Target, PRC-barrel domain-containing protein from Erythrobacteraceae: MTDTHDRFDELEDLGHWQLVNHEQDIRGFPVMDQTGKSYGTIKDLLVDKTKEHVAAVRLDDGRMVAASNLEIRNREVIYHNDGAASRMDYARVRRPD

Starting minibinder: QPPYAPMPKKMEGKFGRELRANYEAALRELARVRRRLRAAEARGGRSAANRRRVRELRERVRSLENELSDYIELYQEGVSN

All structures and outcomes described here come from computation, and none is a measurement.

## Design 1: G78V

G78V leaves predicted binding about unchanged. In binder helix 2, valine rests against target F8, where glycine only grazes R7 and F8. Losses elsewhere, including the salt bridge from binder E77 to target R7, may offset this packing. The starting design remains the parent sequence, the running best on which each design is built and against which it is judged.

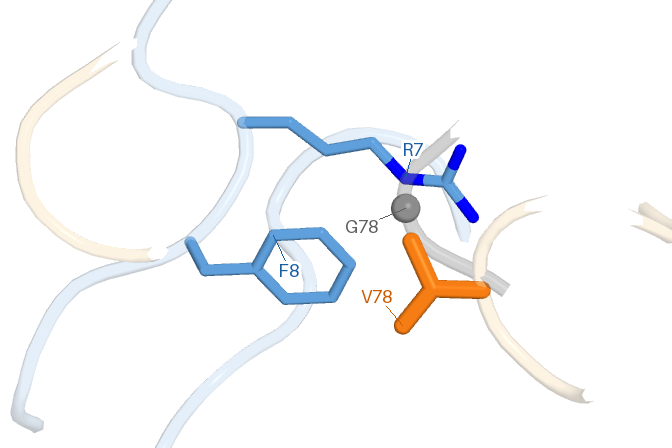
G78V beside target R7 and F8, with the old side chain gray, the new one orange and target residues blue. Each close-up shows one of several predicted models, with close polar atoms joined by dashes; the description keeps to bonds found in a majority of the models.

## Design 2: L19F

With L19F, the design is predicted to bind far worse. Binder L19, in helix 1, only brushes target M64. The variant has no reliable placement on the target, so crowding by the larger ring is only a possible explanation.

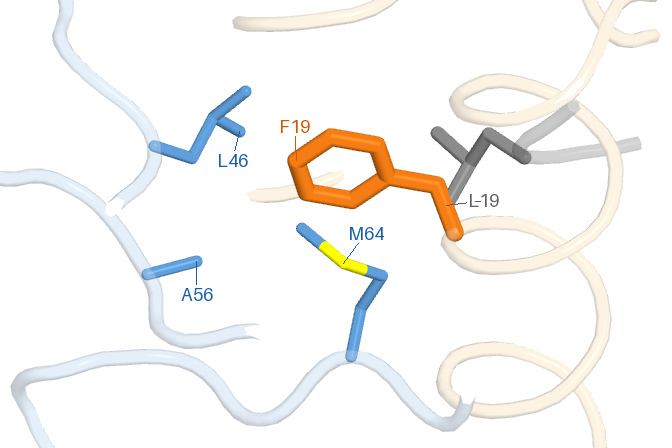
L19F with target L46, A56 and M64.

## Design 3: E67A, D70A, G78K

Together, E67A, D70A and G78K are strongly disfavored by the calculation, which finds no dependable complex. In the parent sequence, E67 lies against target R63, while D70 packs against target V65 and hydrogen-bonds to N69 and the A66 backbone. Alanine cannot make these bonds, and lysine may bring an unwelcome positive charge near target R7, but the effects cannot be separated.

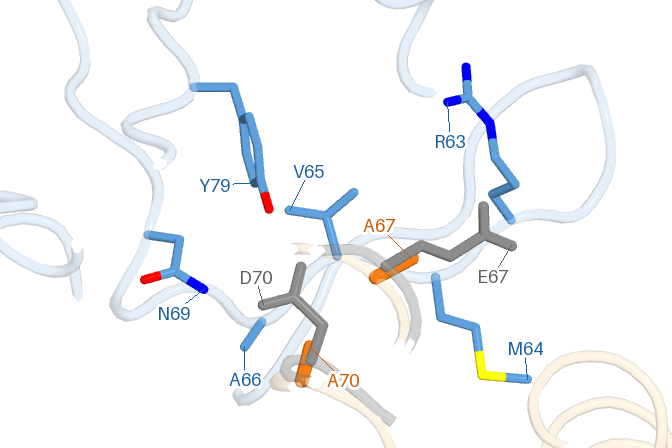
D70A and E67A overlaid on the parent pose, near target R63, V65, A66 and N69.

## Design 4: F15Y, Y71N

The F15Y and Y71N variant is expected to be a much weaker binder, and its position is uncertain. Binder F15 covers a hydrophobic patch of target F8, L46 and M64, and binder Y71 also meets M64. Burying a hydroxyl, or replacing a ring with a small amide, could each be costly here.

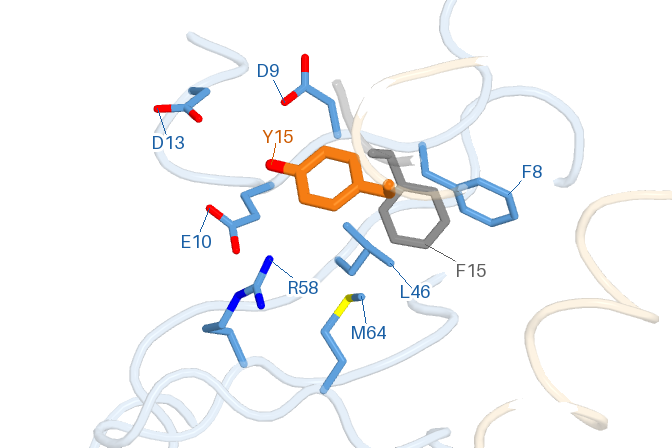
F15Y among target residues including F8, L46 and M64.

## Design 5: G13F

G13F is expected to reduce affinity sharply. This binder loop glycine makes only glancing contact with target D6, and the variant yields no trustworthy pose. The contacts do not explain the loss, although the loop may need flexibility or lack room for a ring.

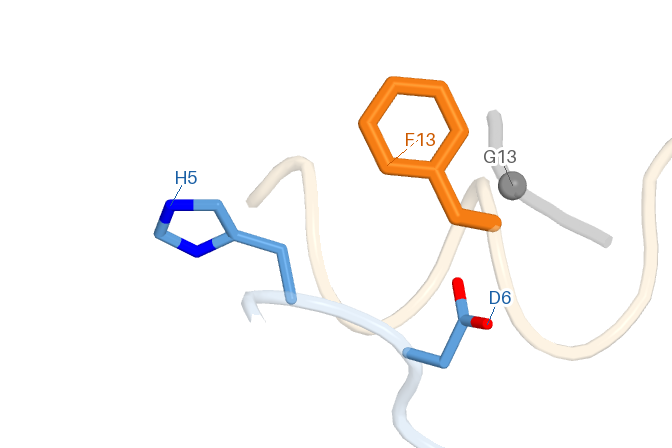
G13F superimposed on the parent pose, beside target H5 and D6.

## Design 6: E18Q, L19A

The calculation heavily disfavors E18Q with L19A and cannot place the binder reliably. Glutamine lacks the charge that lets binder E18 form a salt bridge with target R58, and alanine shortens the side chain near target M64. Either change could contribute.

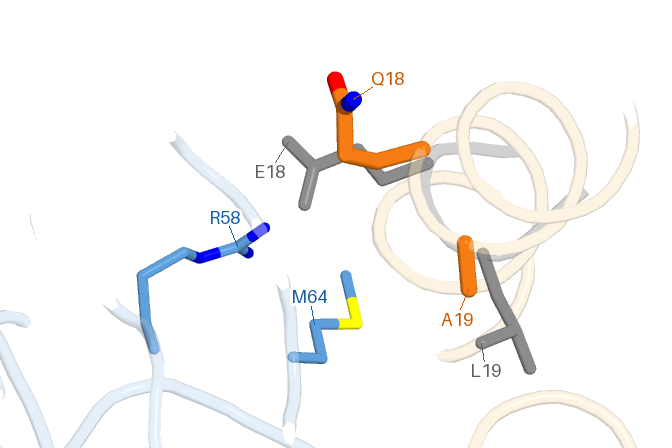
E18Q and L19A overlaid on the parent pose, with target R58 and M64.

## Design 7: N22L, R36E, G78Y

A design carrying N22L, R36E and G78Y is predicted to bind better. In helix 1, binder position 22 trades a hydrogen bond to the target G62 backbone for packing against R63 and M64. Binder Y78 lies against target R7 and F8 and makes a backbone hydrogen bond to R7, while binder position 36 has no persistent contact before or after. The added packing plausibly outweighs the loss of salt bridges from binder E77 to target R7 and K51. All three edits enter the parent sequence.

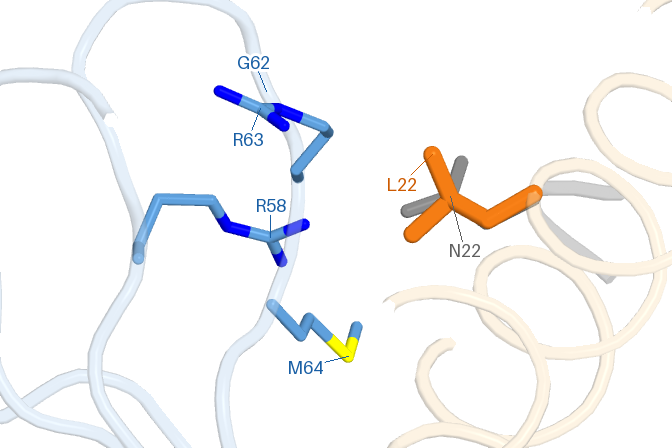
N22L with target R58, G62, R63 and M64.

## Design 8: E73L

E73L is expected to enhance affinity and is carried forward. The binder's helix 2 glutamate hydrogen-bonds to target S68 and N69 and touches A66, whereas leucine keeps only the A66 contact. A nonpolar side chain may suit the alanine methyl better, and the lost bonds may have added little because water competes for them.

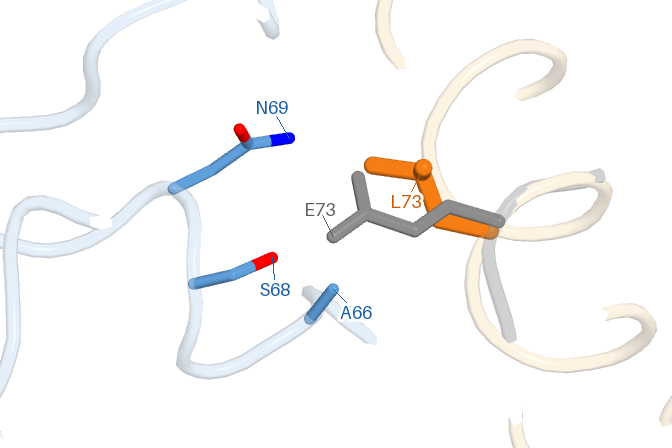
E73L beside target A66, S68 and N69.

## Design 9: L74N

L74N gives a design predicted to bind far worse, with no credible docking position. Binder L74 sits against target A56, M64 and A66. These nonpolar side chains offer an amide no hydrogen-bond partner, which probably makes asparagine costly to bury.

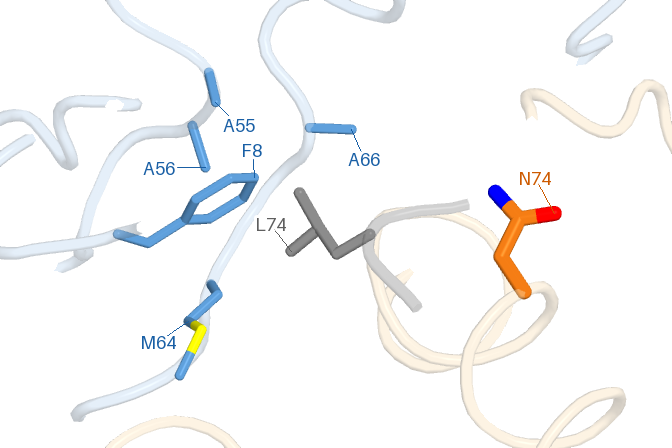
L74N laid over the parent pose, with target F8, A55, A56, M64 and A66.

## Design 10: E18Y, E67L, D70A

Combining E18Y, E67L and D70A is expected to reduce affinity greatly, and no reliable complex emerges. The edits remove the charge that pairs with target R58, alter the residue against target R63, and delete the carboxylate that now hydrogen-bonds to target N69 and Y79. These sites may need polar partners, though no edit is tested alone.

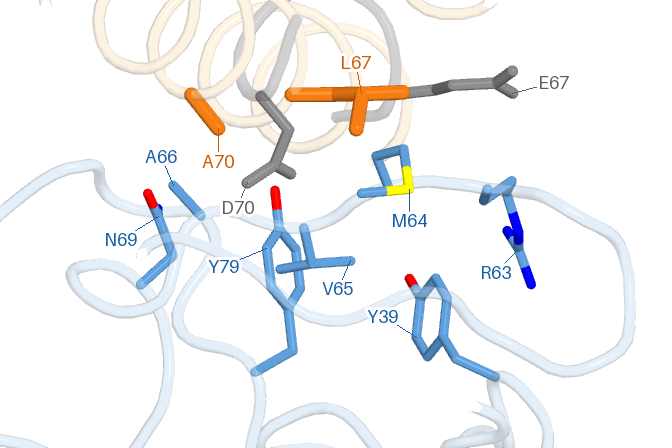
D70A and E67L near target R63, V65, N69 and Y79.

## Design 11: D70S, L73V, Y78L

D70S, L73V and Y78L are jointly disfavored by the calculation. Binder S70 hydrogen-bonds to target N69 and the A66 backbone but loses V65 and Y79. Binder V73 still meets target A66, while binder L78 keeps target F8 and loses R7. The smaller side chains may cover too little surface, despite extra packing from helix 1.

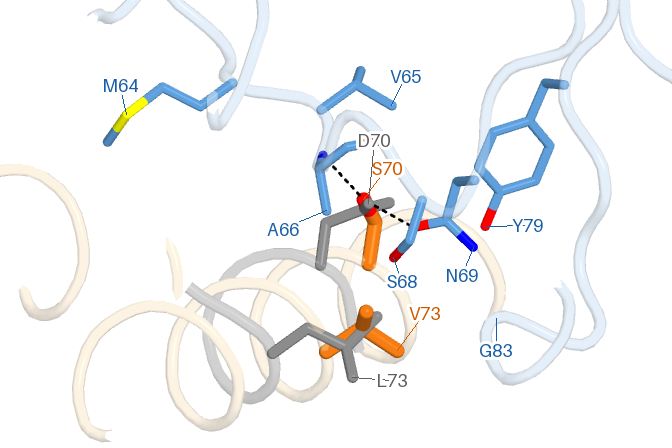
D70S and L73V with target V65, A66, N69 and Y79.

## Design 12: L74Q

The L74Q variant is expected to be a far weaker binder. It adopts a different pose, in which glutamine makes no lasting contact to replace leucine's packing against target A56, M64 and A66. As with asparagine, a polar amide appears ill suited to this nonpolar site.

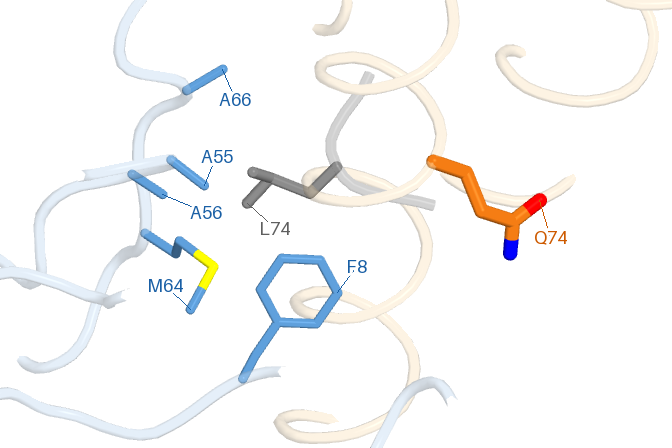
L74Q with target F8, A55, A56, M64 and A66.

## Design 13: G13E, Y78H

Predicted binding worsens with G13E and Y78H. Binder E13 gains a hydrogen bond to the target R7 backbone but puts its negative charge close to target D6. Binder H78 retains target F8 and loses tyrosine's contacts with R7. Repulsion, reduced packing or both may be responsible.

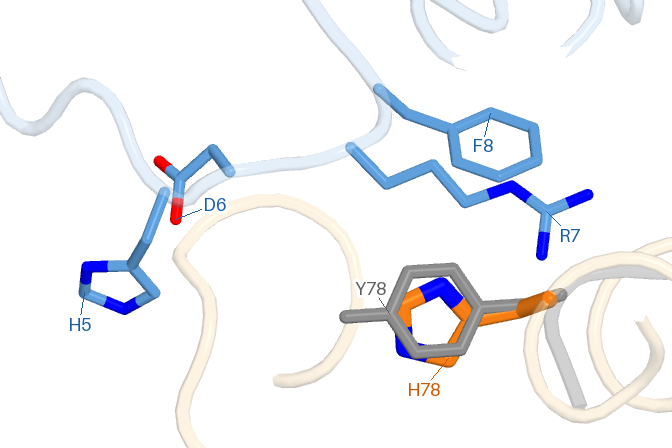
Y78H beside target H5, D6, R7 and F8.

## Design 14: N66P, D70S

N66P with D70S is expected to reduce affinity. Binder P66 keeps contact with target Y79 and adds N81, but proline lacks a backbone NH and may strain helix 2. Binder S70 again gives up the aspartate's contacts with target V65 and Y79, a possible cost shared with design 11.

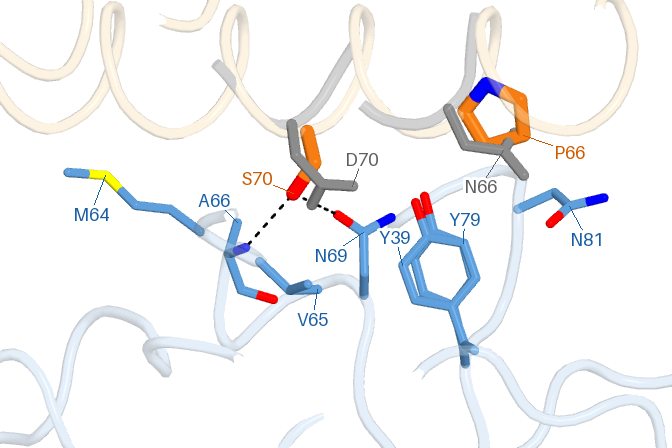
D70S and N66P near target V65, N69, Y79 and N81.

## Design 15: E12R, E67V, E77G

The E12R, E67V and E77G design is predicted to bind much worse, and its placement is unresolved. In the parent sequence, loop residue E12 scarcely reaches target D6, and E67 rests on target R63. Binder E77 packs against target F8 and hydrogen-bonds to H53. Glycine removes that side chain and may loosen the helix, although the other edits could also matter.

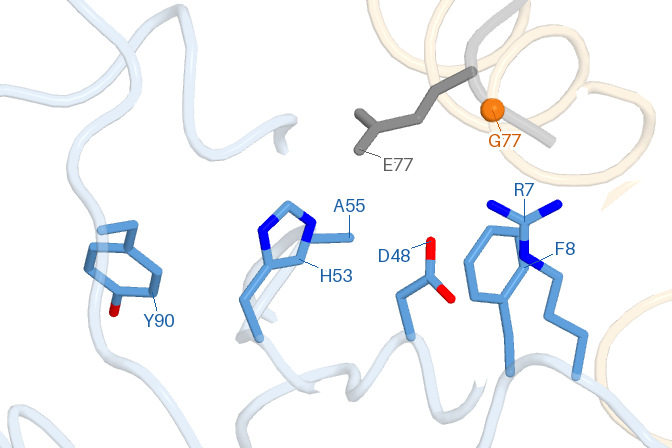
E77G with target R7, F8, D48 and H53.

## Design 16: E18Q, L73F

The calculation disfavors E18Q paired with L73F. Binder Q18 reduces the salt bridge with target R58 to a hydrogen bond, and binder F73 meets target A66 without gaining a partner. Weaker charge pairing or excess bulk may explain the result. Binder E77 also gains a salt bridge to target K51 but loses its packing against F8.

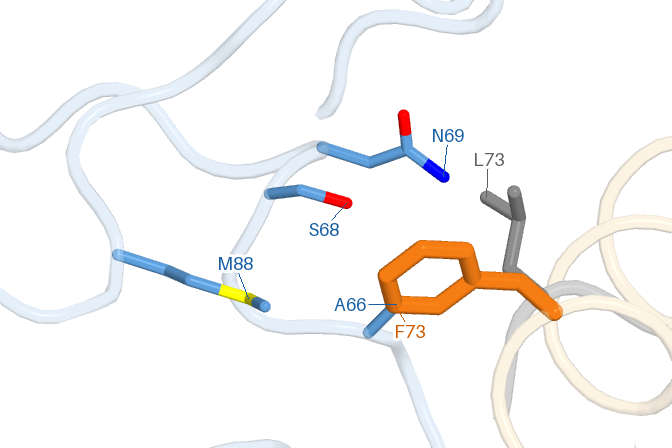
L73F near target A66, S68, N69 and M88.

## Design 17: P3T, F15I

With P3T and F15I, the design is expected to be a stronger binder, and it becomes the parent sequence. Binder loop position 3 has no stable target contact in either form. Binder I15 keeps target F8 and the backbone hydrogen bond to D6, while exchanging M64 for packing against D6 and L46. Binder L19 now reaches target M64, and binder L74 reaches target F8. The smaller, branched side chain may let its neighbors settle closer, though a contribution from P3T is not excluded.

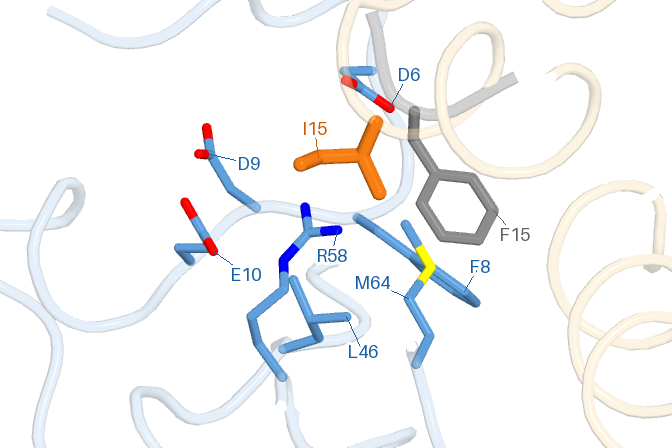
F15I with target D6, F8, L46 and M64.

## Design 18: L22Q, Y78L

L22Q and Y78L together are strongly disfavored by the calculation. Binder Q22 hydrogen-bonds to the target G62 backbone instead of packing against M64, and binder L78 keeps target F8 but loses D6 and R7. The pose shifts, and binder I15 also leaves target D6. The loss is consistent with undoing packing gained in design 7.

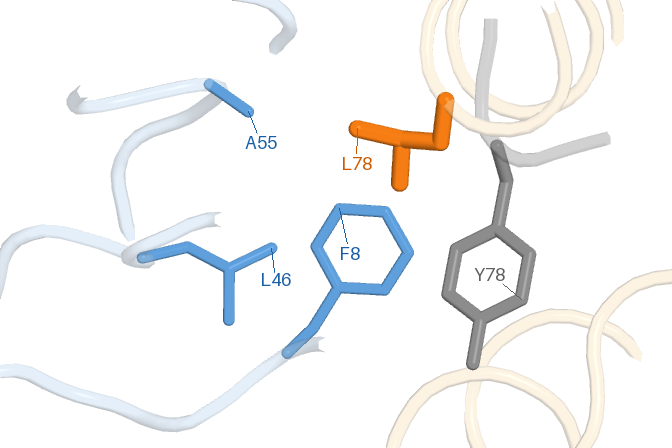
Y78L with target F8, L46 and A55, the old binder overlaid on the new pose.

## Final design and target preferences

The best design is design 17, which carries P3T, F15I, N22L, R36E, E73L and G78Y and is predicted to bind far better than the start, with a confidently modelled interface.

Final sequence: QPTYAPMPKKMEGKIGRELRALYEAALRELARVRRELRAAEARGGRSAANRRRVRELRERVRSLENELSDYILLYQEYVSN

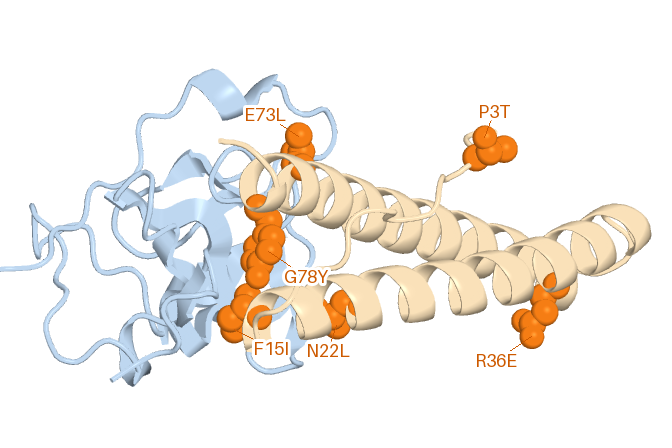
The final complex, with the target pale blue, the binder pale orange and side chains that differ from the start as orange spheres.

The predictions favor nonpolar cover of target F8, L46, A56, M64 and A66, supplied by binder I15, L19, L22, Y71, L73 and L74. Single edits support leucine at 19, 73 and 74. Tyrosine appears preferred at binder position 78, where it spans target D6, R7 and F8, although that evidence comes from combined edits.

Around this core, and also on the evidence of combined edits, the predictions favor keeping acidic binder residues: E18 for target R58, E67 against target R63, D70 for target N69 and Y79, and E77 for target F8 and H53. They disfavor polar amides at binder position 74 and phenylalanine at 13 or 19. Less certainly, they argue against shrinking D70 or introducing proline or glycine into helix 2.